# Nanobody variants against the Sec7 domain

The target was the SEC7 domain of the *Saccharomyces cerevisiae* ADP-ribosylation factor guanine nucleotide-exchange factor SEC7.

Target sequence: LKLRKTALSECIAIFNNKPKKAIPVLIKKGFLKDDSPISIAKWLLETEGLDMAAVGDYLGEGDDKNIAIMHAFVDEFDFTGMSIVDALRSFLQSFRLPGEGQKIDRFMLKFAERFVDQNPGVFSKADTAYVLSYSLIMLNTDLHSSQIKNKMSLQEFLENNEGIDNGRDLPRDFLEGLFNEIANNEI

Starting nanobody, numbered sequentially along the chain: QLQLVESGGGLVQAGGSMRLSCAASGSILGFVMGWHRQAPGKQRELVAAIDDGSTNYDDSVKGRFTISRDNTKNTVYLQMNSLKVEDTAVYYCARQWGWSASHPYWGQGTQVTVSS

Folding the sequences together gives this model.
């Protein structure tokens, strides 16, 4: 029991430093059944002590294997009945989004697909959910960063989201509600 | 209402250079700004795009075209060097959330014609 806790702590330390090197050790030590995307995704979700930046960097890598792991990771979330902001909060508590736009893009595409799948009828297409999610993350950063002096206004947010619903606008009251929610409660 | 105002197009000989500008009426921070082109009878295709930290180029223009931006002027540029006849097209400025959006906001387009 004491040796197994020490072994897990060593694997976590390896993951936090060089994630890809940890996977074979986790299998050898019996913490992972195999290196399937589902096995790795569940381990990432269930394991305390993982560095959220390391998880985000690992899931955000562009290799086909890592993309499959990220897809399995997102597929473990249940967004049913959540608002898009609450779904984003739930999703982003488990890792830190990488800063590179193309990595963010992969996360947001899969998130939006999962959200729309679980909440049919809220948006006409996954593309709308993807674009809105991206805009909400950017709004959150703008409103809550100490580095940004001139914050985005409600009117600017509305204008910046014109046409995102398959060429049409989302309802004004809906977007205003999202703006106010983010303004009052940082993600 | 957002406006994207393109300028700099025209006629140029093969091997020449041209710089396109796209002035936005609002802030470009947080957006992916792009240049697309549409040759006669062809679909509109991405040429180059830029966000706050990275760029992407179509393989056909890599090494010849450079996208850049000036956030204080809310303006995006496309420097086109070593122009070829096959670069002839209407060039459109685009603004969108994220790299994969289906419905960018489009400018009016500017004609670039490369003569042999």
């Amino acid at each position: 029991l004491k040796l197994r806790k020490t072994a897990l702590s060593e694997c976590i330390a390896i993951f936090n430093n060089k994630p890809k090197k940890a996977i074979p050790v986790l299998i050898k030590k019996g913490f992972l059944k195999d290196d399937s995307p589902i096995s790795i995704a569940k381990w990432l979700l269930e394991t305390e002590g993982l560095d959220m930046a390391a998880v985000g960097d690992y899931l955000g890598e562009g290799d086909d294997k890592n993309i499959a792991i990220m897809h399995a990771f997102v597929d473990e979330f249940d967004f049913t009945g959540m608002s898009i902001v609450d779904a984003l909060r739930s999703f982003l508590q488990s890792f830190r989004l990488p800063g590179e736009g193309q990595k963010i893009d992969r996360f947001m595409l899969k998130f939006a697909e999962r959200f729309v799948d679980q909440n049919p009828g809220v948006f006409s297409k996954a593309d709308t959910a993807y674009v809105l999610s991206y805009s909400l993350i950017m709004l959150n950063t703008d409103l809550h960063s100490s580095q940004i002096k001139n914050k985005m206004s409600l009117q600017e947010f509305l204008e910046n989201n014109e046409g995102i619903d398959n060429g049409r606008d989302l309802p004004r009251d809906f977007l205003e509600g999202l703006f106010n929610e983010i303004a009052n409660n940082e993600i | 209402q957002l406006q994207l105002v393109e300028s700099g197009g025209g006629l140029v000989q093969a091997g020449g250079s041209m710089r396109l500008s796209c002035a936005a009426s609002g802030s470009i921070l947080g957006f992916v700004m792009g240049w697309h082109r549409q040759a006669p009878g062809k679909q509109r295709e991405l040429v180059a795009a830029i966000d706050d930290g990275s760029t992407n180029y179509d393989d056909s223009v890599k090494g010849r075209f450079t996208i850049s931006r000036d956030n204080t002027k809310n303006t995006v540029y496309l420097q086109m060097n070593s122009l070829k006849v096959e670069d002839t097209a209407v060039y459109y400025c685009a603004r969108q959330w994220g790299w994969s959006a289906s419905h960018p906001y489009w400018g009016q387009g500017t004609q670039v014609t490369v003569s042999s």

All structures here were modelled, and the binding outcomes were predicted from them rather than measured.

## W97M, W99S and S100N

The first variant combined W97M, W99S and S100N in CDR3 and was predicted to bind far more weakly than the start. Originally, binder Trp97 lay against target Val131, Tyr134, Ser135 and Met138 and hydrogen-bonded to Asn160 and Asn161. Binder Trp99 and Ser100 both engaged target Asp105 and Tyr130. The variant could not be placed reliably, perhaps for want of the large indole rings, though no single mutation could be blamed.

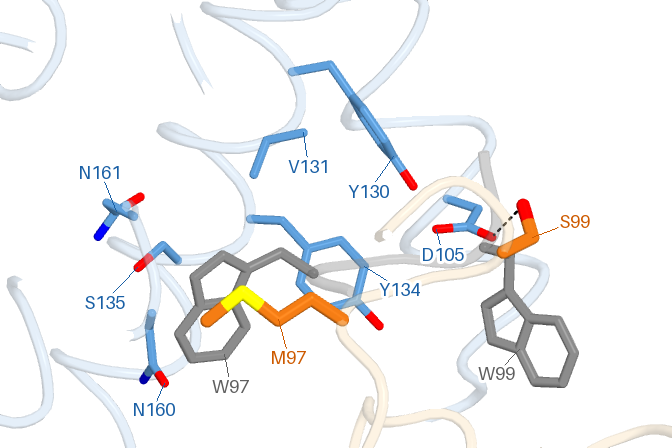
W97M and W99S, with old side chains gray, new ones orange and target residues, including Asp105, Tyr134 and Asn160, blue. These views use one predicted model apiece and draw its polar contacts as dashes; only those that persist from model to model count as bonds in the text.

## F31S

With F31S in CDR1, predicted affinity decreased sharply. Binder Phe31 had rested against target Asn160, and the serine variant had no dependable pose. A small hydroxyl side chain probably could not replace the ring's broad packing surface.

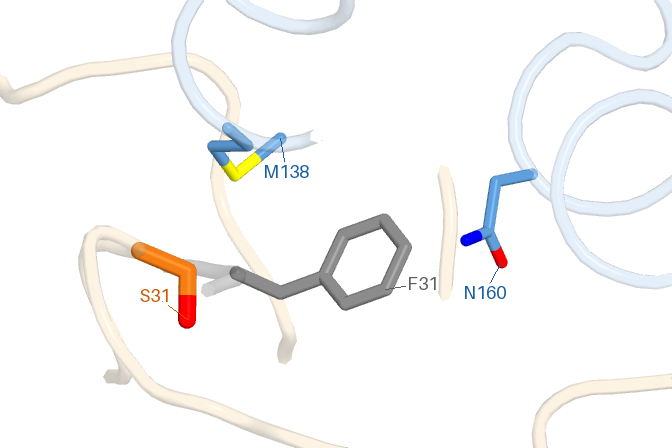
F31S beside target Met138 and Asn160.

## A101G, H103W and P104A

Together, A101G, H103W and P104A made a far poorer predicted binder. In the starting CDR3, His103 hydrogen-bonded to target Asn166, while binder Ala101 only grazed the surface and Pro104 made no lasting contact. No convincing complex emerged. Adding glycine and removing proline may have loosened the loop, or tryptophan may have crowded it.

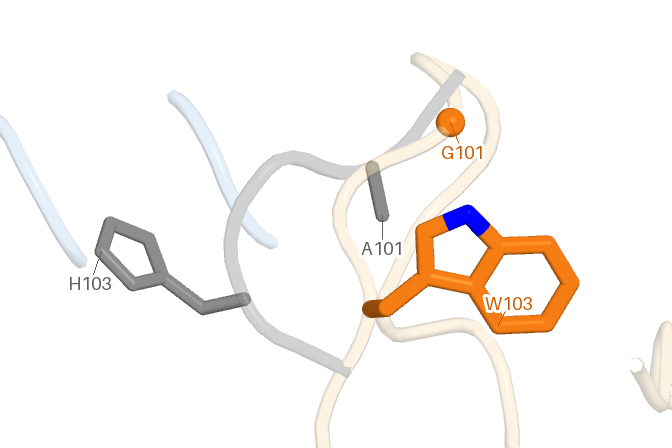
H103W and A101G, with the old binder laid onto the new pose and no target residue near enough to draw.

## W97F, W99F and H103F

The mutations W97F, W99F and H103F were expected to reduce affinity greatly, and left the binding mode uncertain. Phenylalanine kept these CDR3 positions aromatic but lacked the ring nitrogens that let Trp97 hydrogen-bond near target Asn160 and binder His103 bond to target Asn166. Aromatic character alone was apparently insufficient across this set.

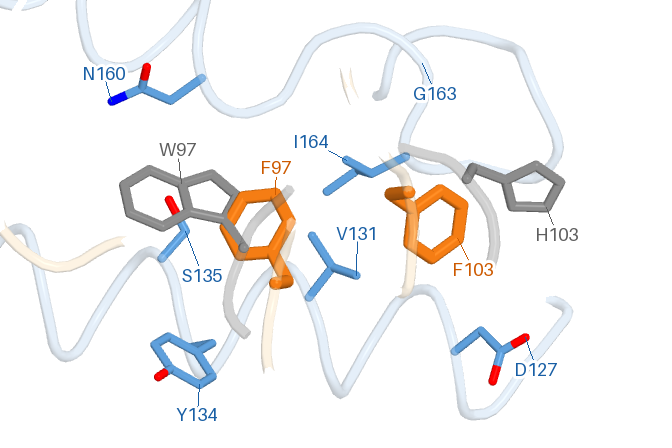
W97F and H103F with target residues including Asp127, Val131, Tyr134 and Asn160.

## W97T

On its own, W97T gave a variant predicted to bind much more weakly, so the start remained the incumbent. No trustworthy pose was found. Threonine was presumably too short to span the helical target surface from Val131 and Tyr134 to Asn160, as the indole had.

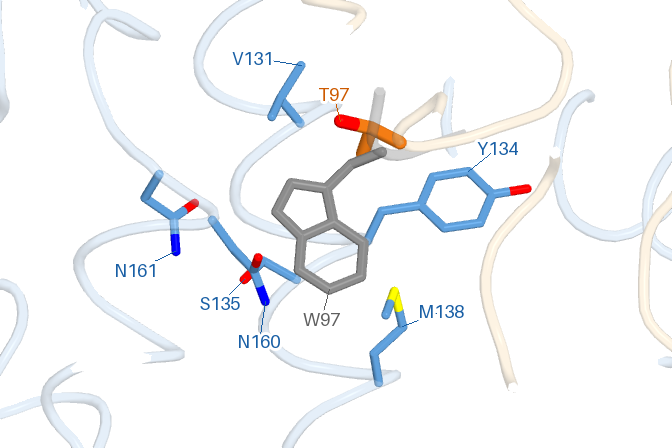
W97T among target Val131, Tyr134, Ser135, Met138, Asn160 and Asn161.

## A101F

Predicted affinity increased with A101F, and this variant became the incumbent. Ala101 in CDR3 had brushed target Asp127, Tyr130 and Val131, yet phenylalanine found no steady partner. Binder Ser100 gained a hydrogen bond to target Tyr130 but lost its packing against Leu109, and hydrogen bonds from the binder's Ser102 backbone and His103 also disappeared. These contacts did not readily explain the gain.

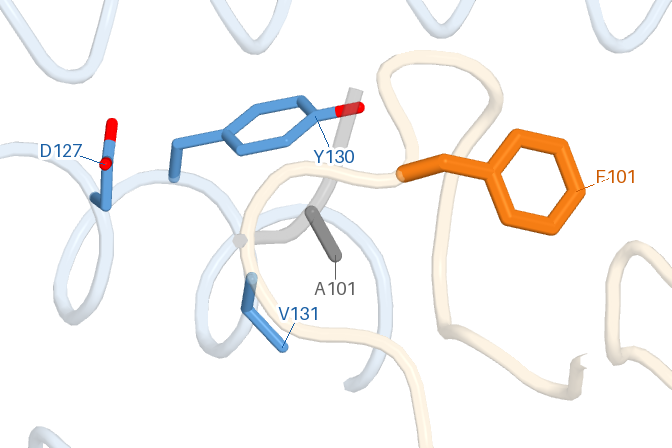
A101F near target Asp127, Tyr130 and Val131.

## S54T, W97M and W99F

Adding S54T, W97M and W99F to the new incumbent produced a far poorer predicted binder, with no reliable placement. Ser54 in CDR2 had only skimmed target Gln102, whereas binder Trp99 packed against target Gln102 and Asp105, and Trp97 held its extensive site. Losing the tryptophans seemed the likelier cause, although the mutations were not separated.

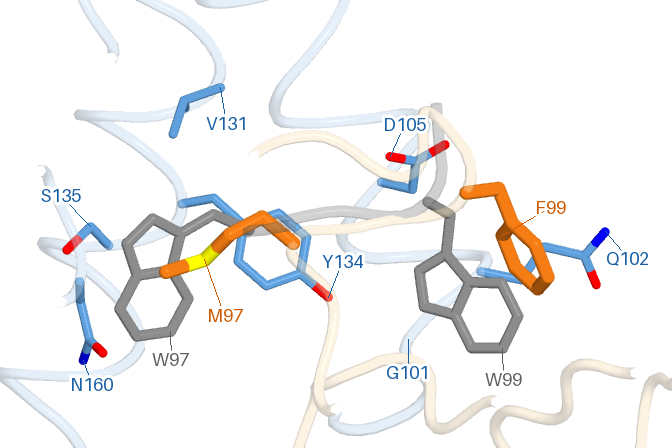
W97M and W99F with target residues including Gln102, Asp105, Tyr134 and Asn160.

## R95H

The R95H variant was expected to be a much weaker binder. Arg95, at the base of CDR3, had made only glancing contact with target Glu159 and Asn160, and histidine made no consistent contact. Backbone hydrogen bonds appeared elsewhere, while binder Ser100 lost its bond to target Tyr130. Arginine's reach and charge near Glu159 may have mattered, but such light contacts hardly explained so large an effect.

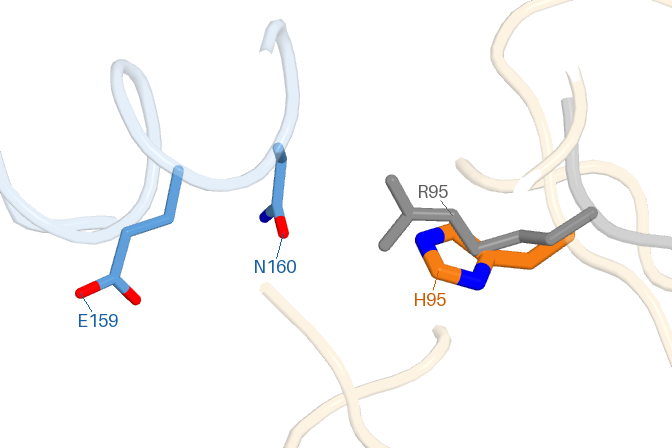
R95H beside target Glu159 and Asn160.

## H103T

H103T was expected to enhance affinity and was carried forward alongside A101F. In the incumbent's CDR3, His103 only grazed target Asp127 and Asn166. Threonine lightly touched target Val131 instead, and binder Thr55 gained a backbone hydrogen bond to target Gln102. The smaller, branched side chain may have helped the loop settle, since it contributed little direct contact.

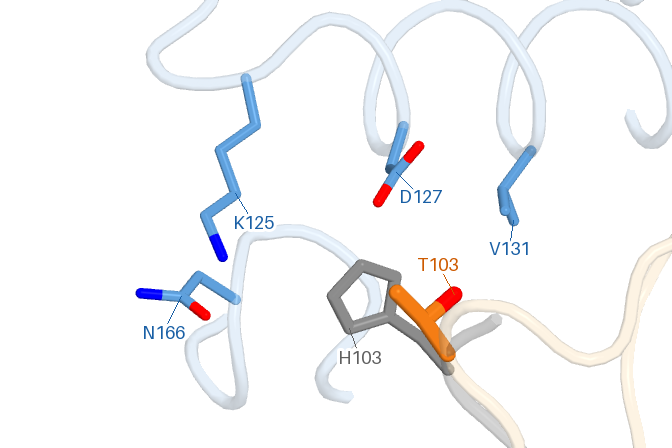
H103T near target Lys125, Asp127, Val131 and Asn166.

## F101A

The reversion F101A decreased predicted affinity, so phenylalanine stayed. Alanine brushed target Tyr130, where the ring had held no stable contact. Some contacts formed elsewhere, but binder Ser54 and Thr55 lost hydrogen bonds to target Gln102, and binder Trp99 lost its backbone bond to target Tyr130. Phenylalanine's advantage therefore looked indirect, perhaps a matter of how the loops were seated.

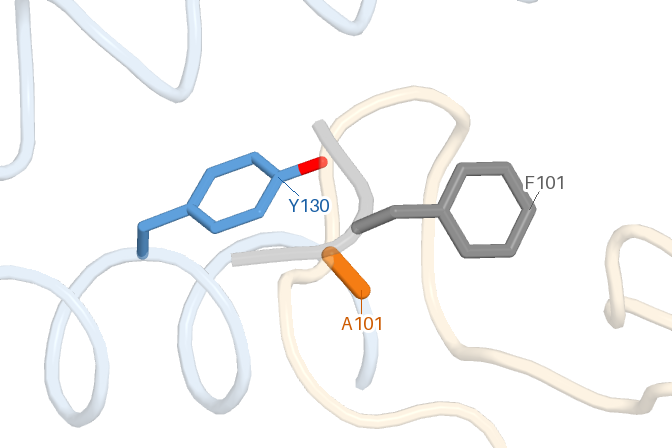
F101A beside target Tyr130.

## W97T with Phe101 and Thr103 present

Tried on this incumbent, W97T again yielded a far poorer predicted binder without a credible pose. Trp97 had retained its packing and its hydrogen bonds to target Asn160 and Asn161, and the changes further along CDR3 evidently had not made it dispensable.

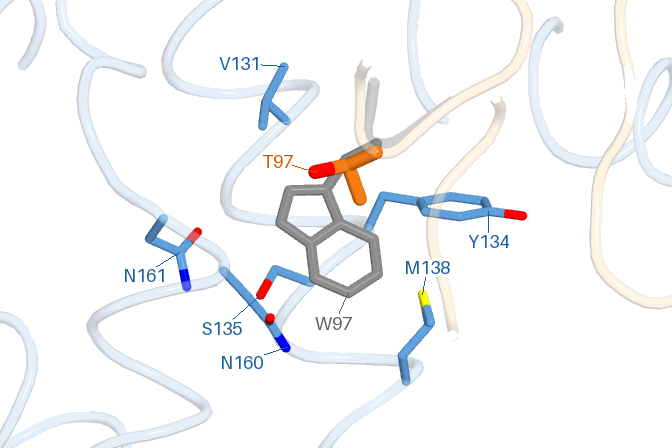
W97T with target residues including Tyr134, Met138, Asn160 and Asn161.

## S102P

The S102P variant was predicted to bind far more weakly. Ser102 in CDR3 had only lightly touched target Asp127 and Tyr130, and the proline variant could not be positioned with confidence. Proline restricts the backbone and removes its amide hydrogen, which may have been awkward for this version of the loop.

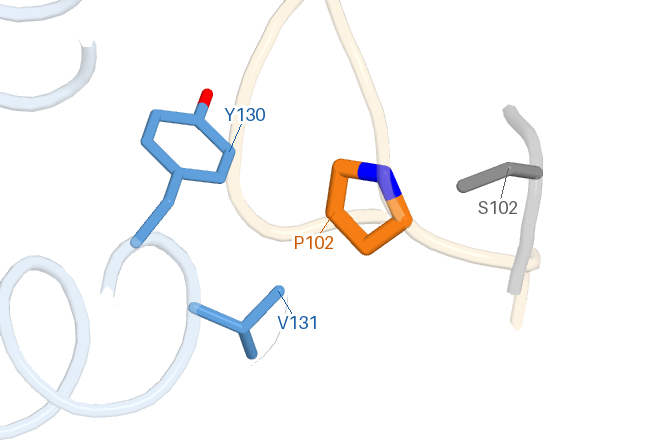
S102P near target Tyr130 and Val131, with the old binder laid onto the new pose.

## L29R, G30Y and F101A

The variant carrying L29R, G30Y and F101A was predicted to bind more tightly and became the incumbent. In CDR1, Leu29 had lacked a steady partner and Gly30 had scarcely reached target Tyr134 and Met138. Arg29 now formed a salt bridge with target Asp142 and a hydrogen bond to the Asn150 backbone. Binder Tyr30 packed against target Met138, Asp142 and Met152 and hydrogen-bonded to Asp142. A cation and a hydroxyl-bearing ring suited this carboxylate flanked by methionines.

Binder Ala101 made only faint contact, while Arg95 and Ser100 regained hydrogen bonds to target Asn160 and Asp105, respectively. Because F101A alone had been unfavorable, the CDR1 pair probably supplied the gain, though neither mutation was tested separately.

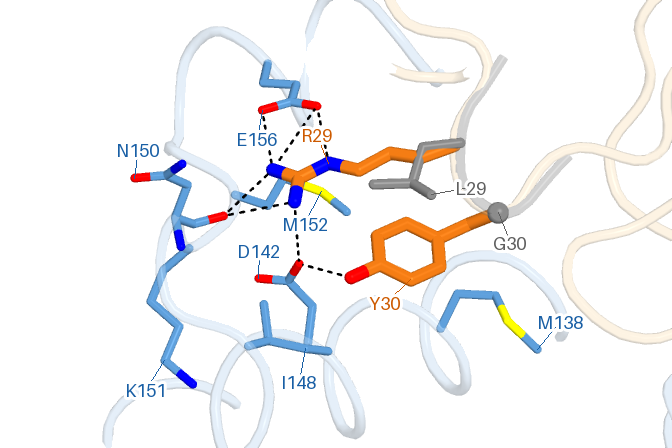
G30Y and L29R with target residues including Met138, Asp142, Asn150 and Met152.

## S100R

S100R left predicted affinity essentially unchanged and was not kept. Ser100 in CDR3 had hydrogen-bonded to target Asp105 and packed against Leu109 and Tyr130. Arginine made a salt bridge to Asp105 and kept the Tyr130 contacts but not the Leu109 packing, while binder Tyr105 picked up target Glu162. The cost of desolvating and ordering a long, charged side chain may have offset the new interactions.

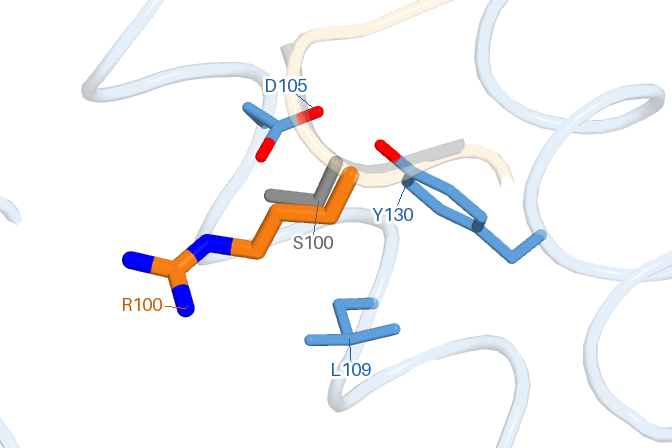
S100R beside target Asp105, Leu109 and Tyr130.

## R29L, W97F and S102P

With R29L, W97F and S102P, the nanobody was expected to be a weaker binder, and the incumbent stood. Leu29 gave up the bonds to target Asp142 and Asn150. Binder Phe97 occupied much of the tryptophan's site but lost the packing against target Met138 and the hydrogen bonds to Asn160 and Asn161. Binder Pro102 leaned on target Asp127, to which serine had hydrogen-bonded. Both Phe97 and Pro102 could thus be accommodated here, and the combined loss of polar contacts plausibly explained the decline.

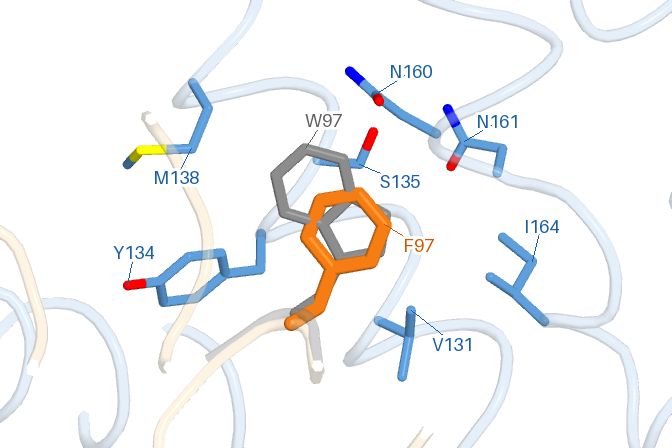
W97F among target residues including Val131, Tyr134, Asn160, Asn161 and Ile164.

## L29R, G30Y and H103T together

The best design overall differed from the start by L29R, G30Y and H103T, with position 101 back at alanine. It was predicted to bind far more tightly than the start, through a confidently modelled interface.

Final sequence: QLQLVESGGGLVQAGGSMRLSCAASGSIRYFVMGWHRQAPGKQRELVAAIDDGSTNYDDSVKGRFTISRDNTKNTVYLQMNSLKVEDTAVYYCARQWGWSASTPYWGQGTQVTVSS

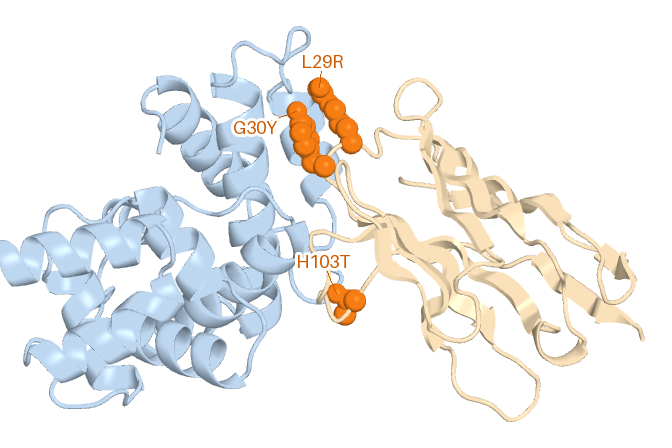
The whole final complex, with the target pale blue, the binder pale orange and the side chains changed by L29R, G30Y and H103T as orange spheres.

The predictions favored a binder anchored by tryptophan at 97, packing against the target helix from Val131 to Met138 while hydrogen-bonding to Asn160 and Asn161. Binder Phe31 and Arg95 supported it at target Asn160 with an aromatic ring and a long hydrogen-bond donor. In CDR1, arginine at 29 paired with tyrosine at 30 suited target Asp142 and the neighboring methionines.

Along CDR3, the favored design kept Trp99 against target Gln102 and Asp105, although that residue was never changed alone. Position 100 accepted serine or arginine as a polar partner for target Asp105, and serine at 102 served target Asp127. Threonine was preferred to histidine at 103, and phenylalanine to alanine at 101 when compared alone, both apparently through indirect effects. The predictions argued against shrinking Trp97 or Phe31, replacing Arg95 with histidine, or putting proline at 102.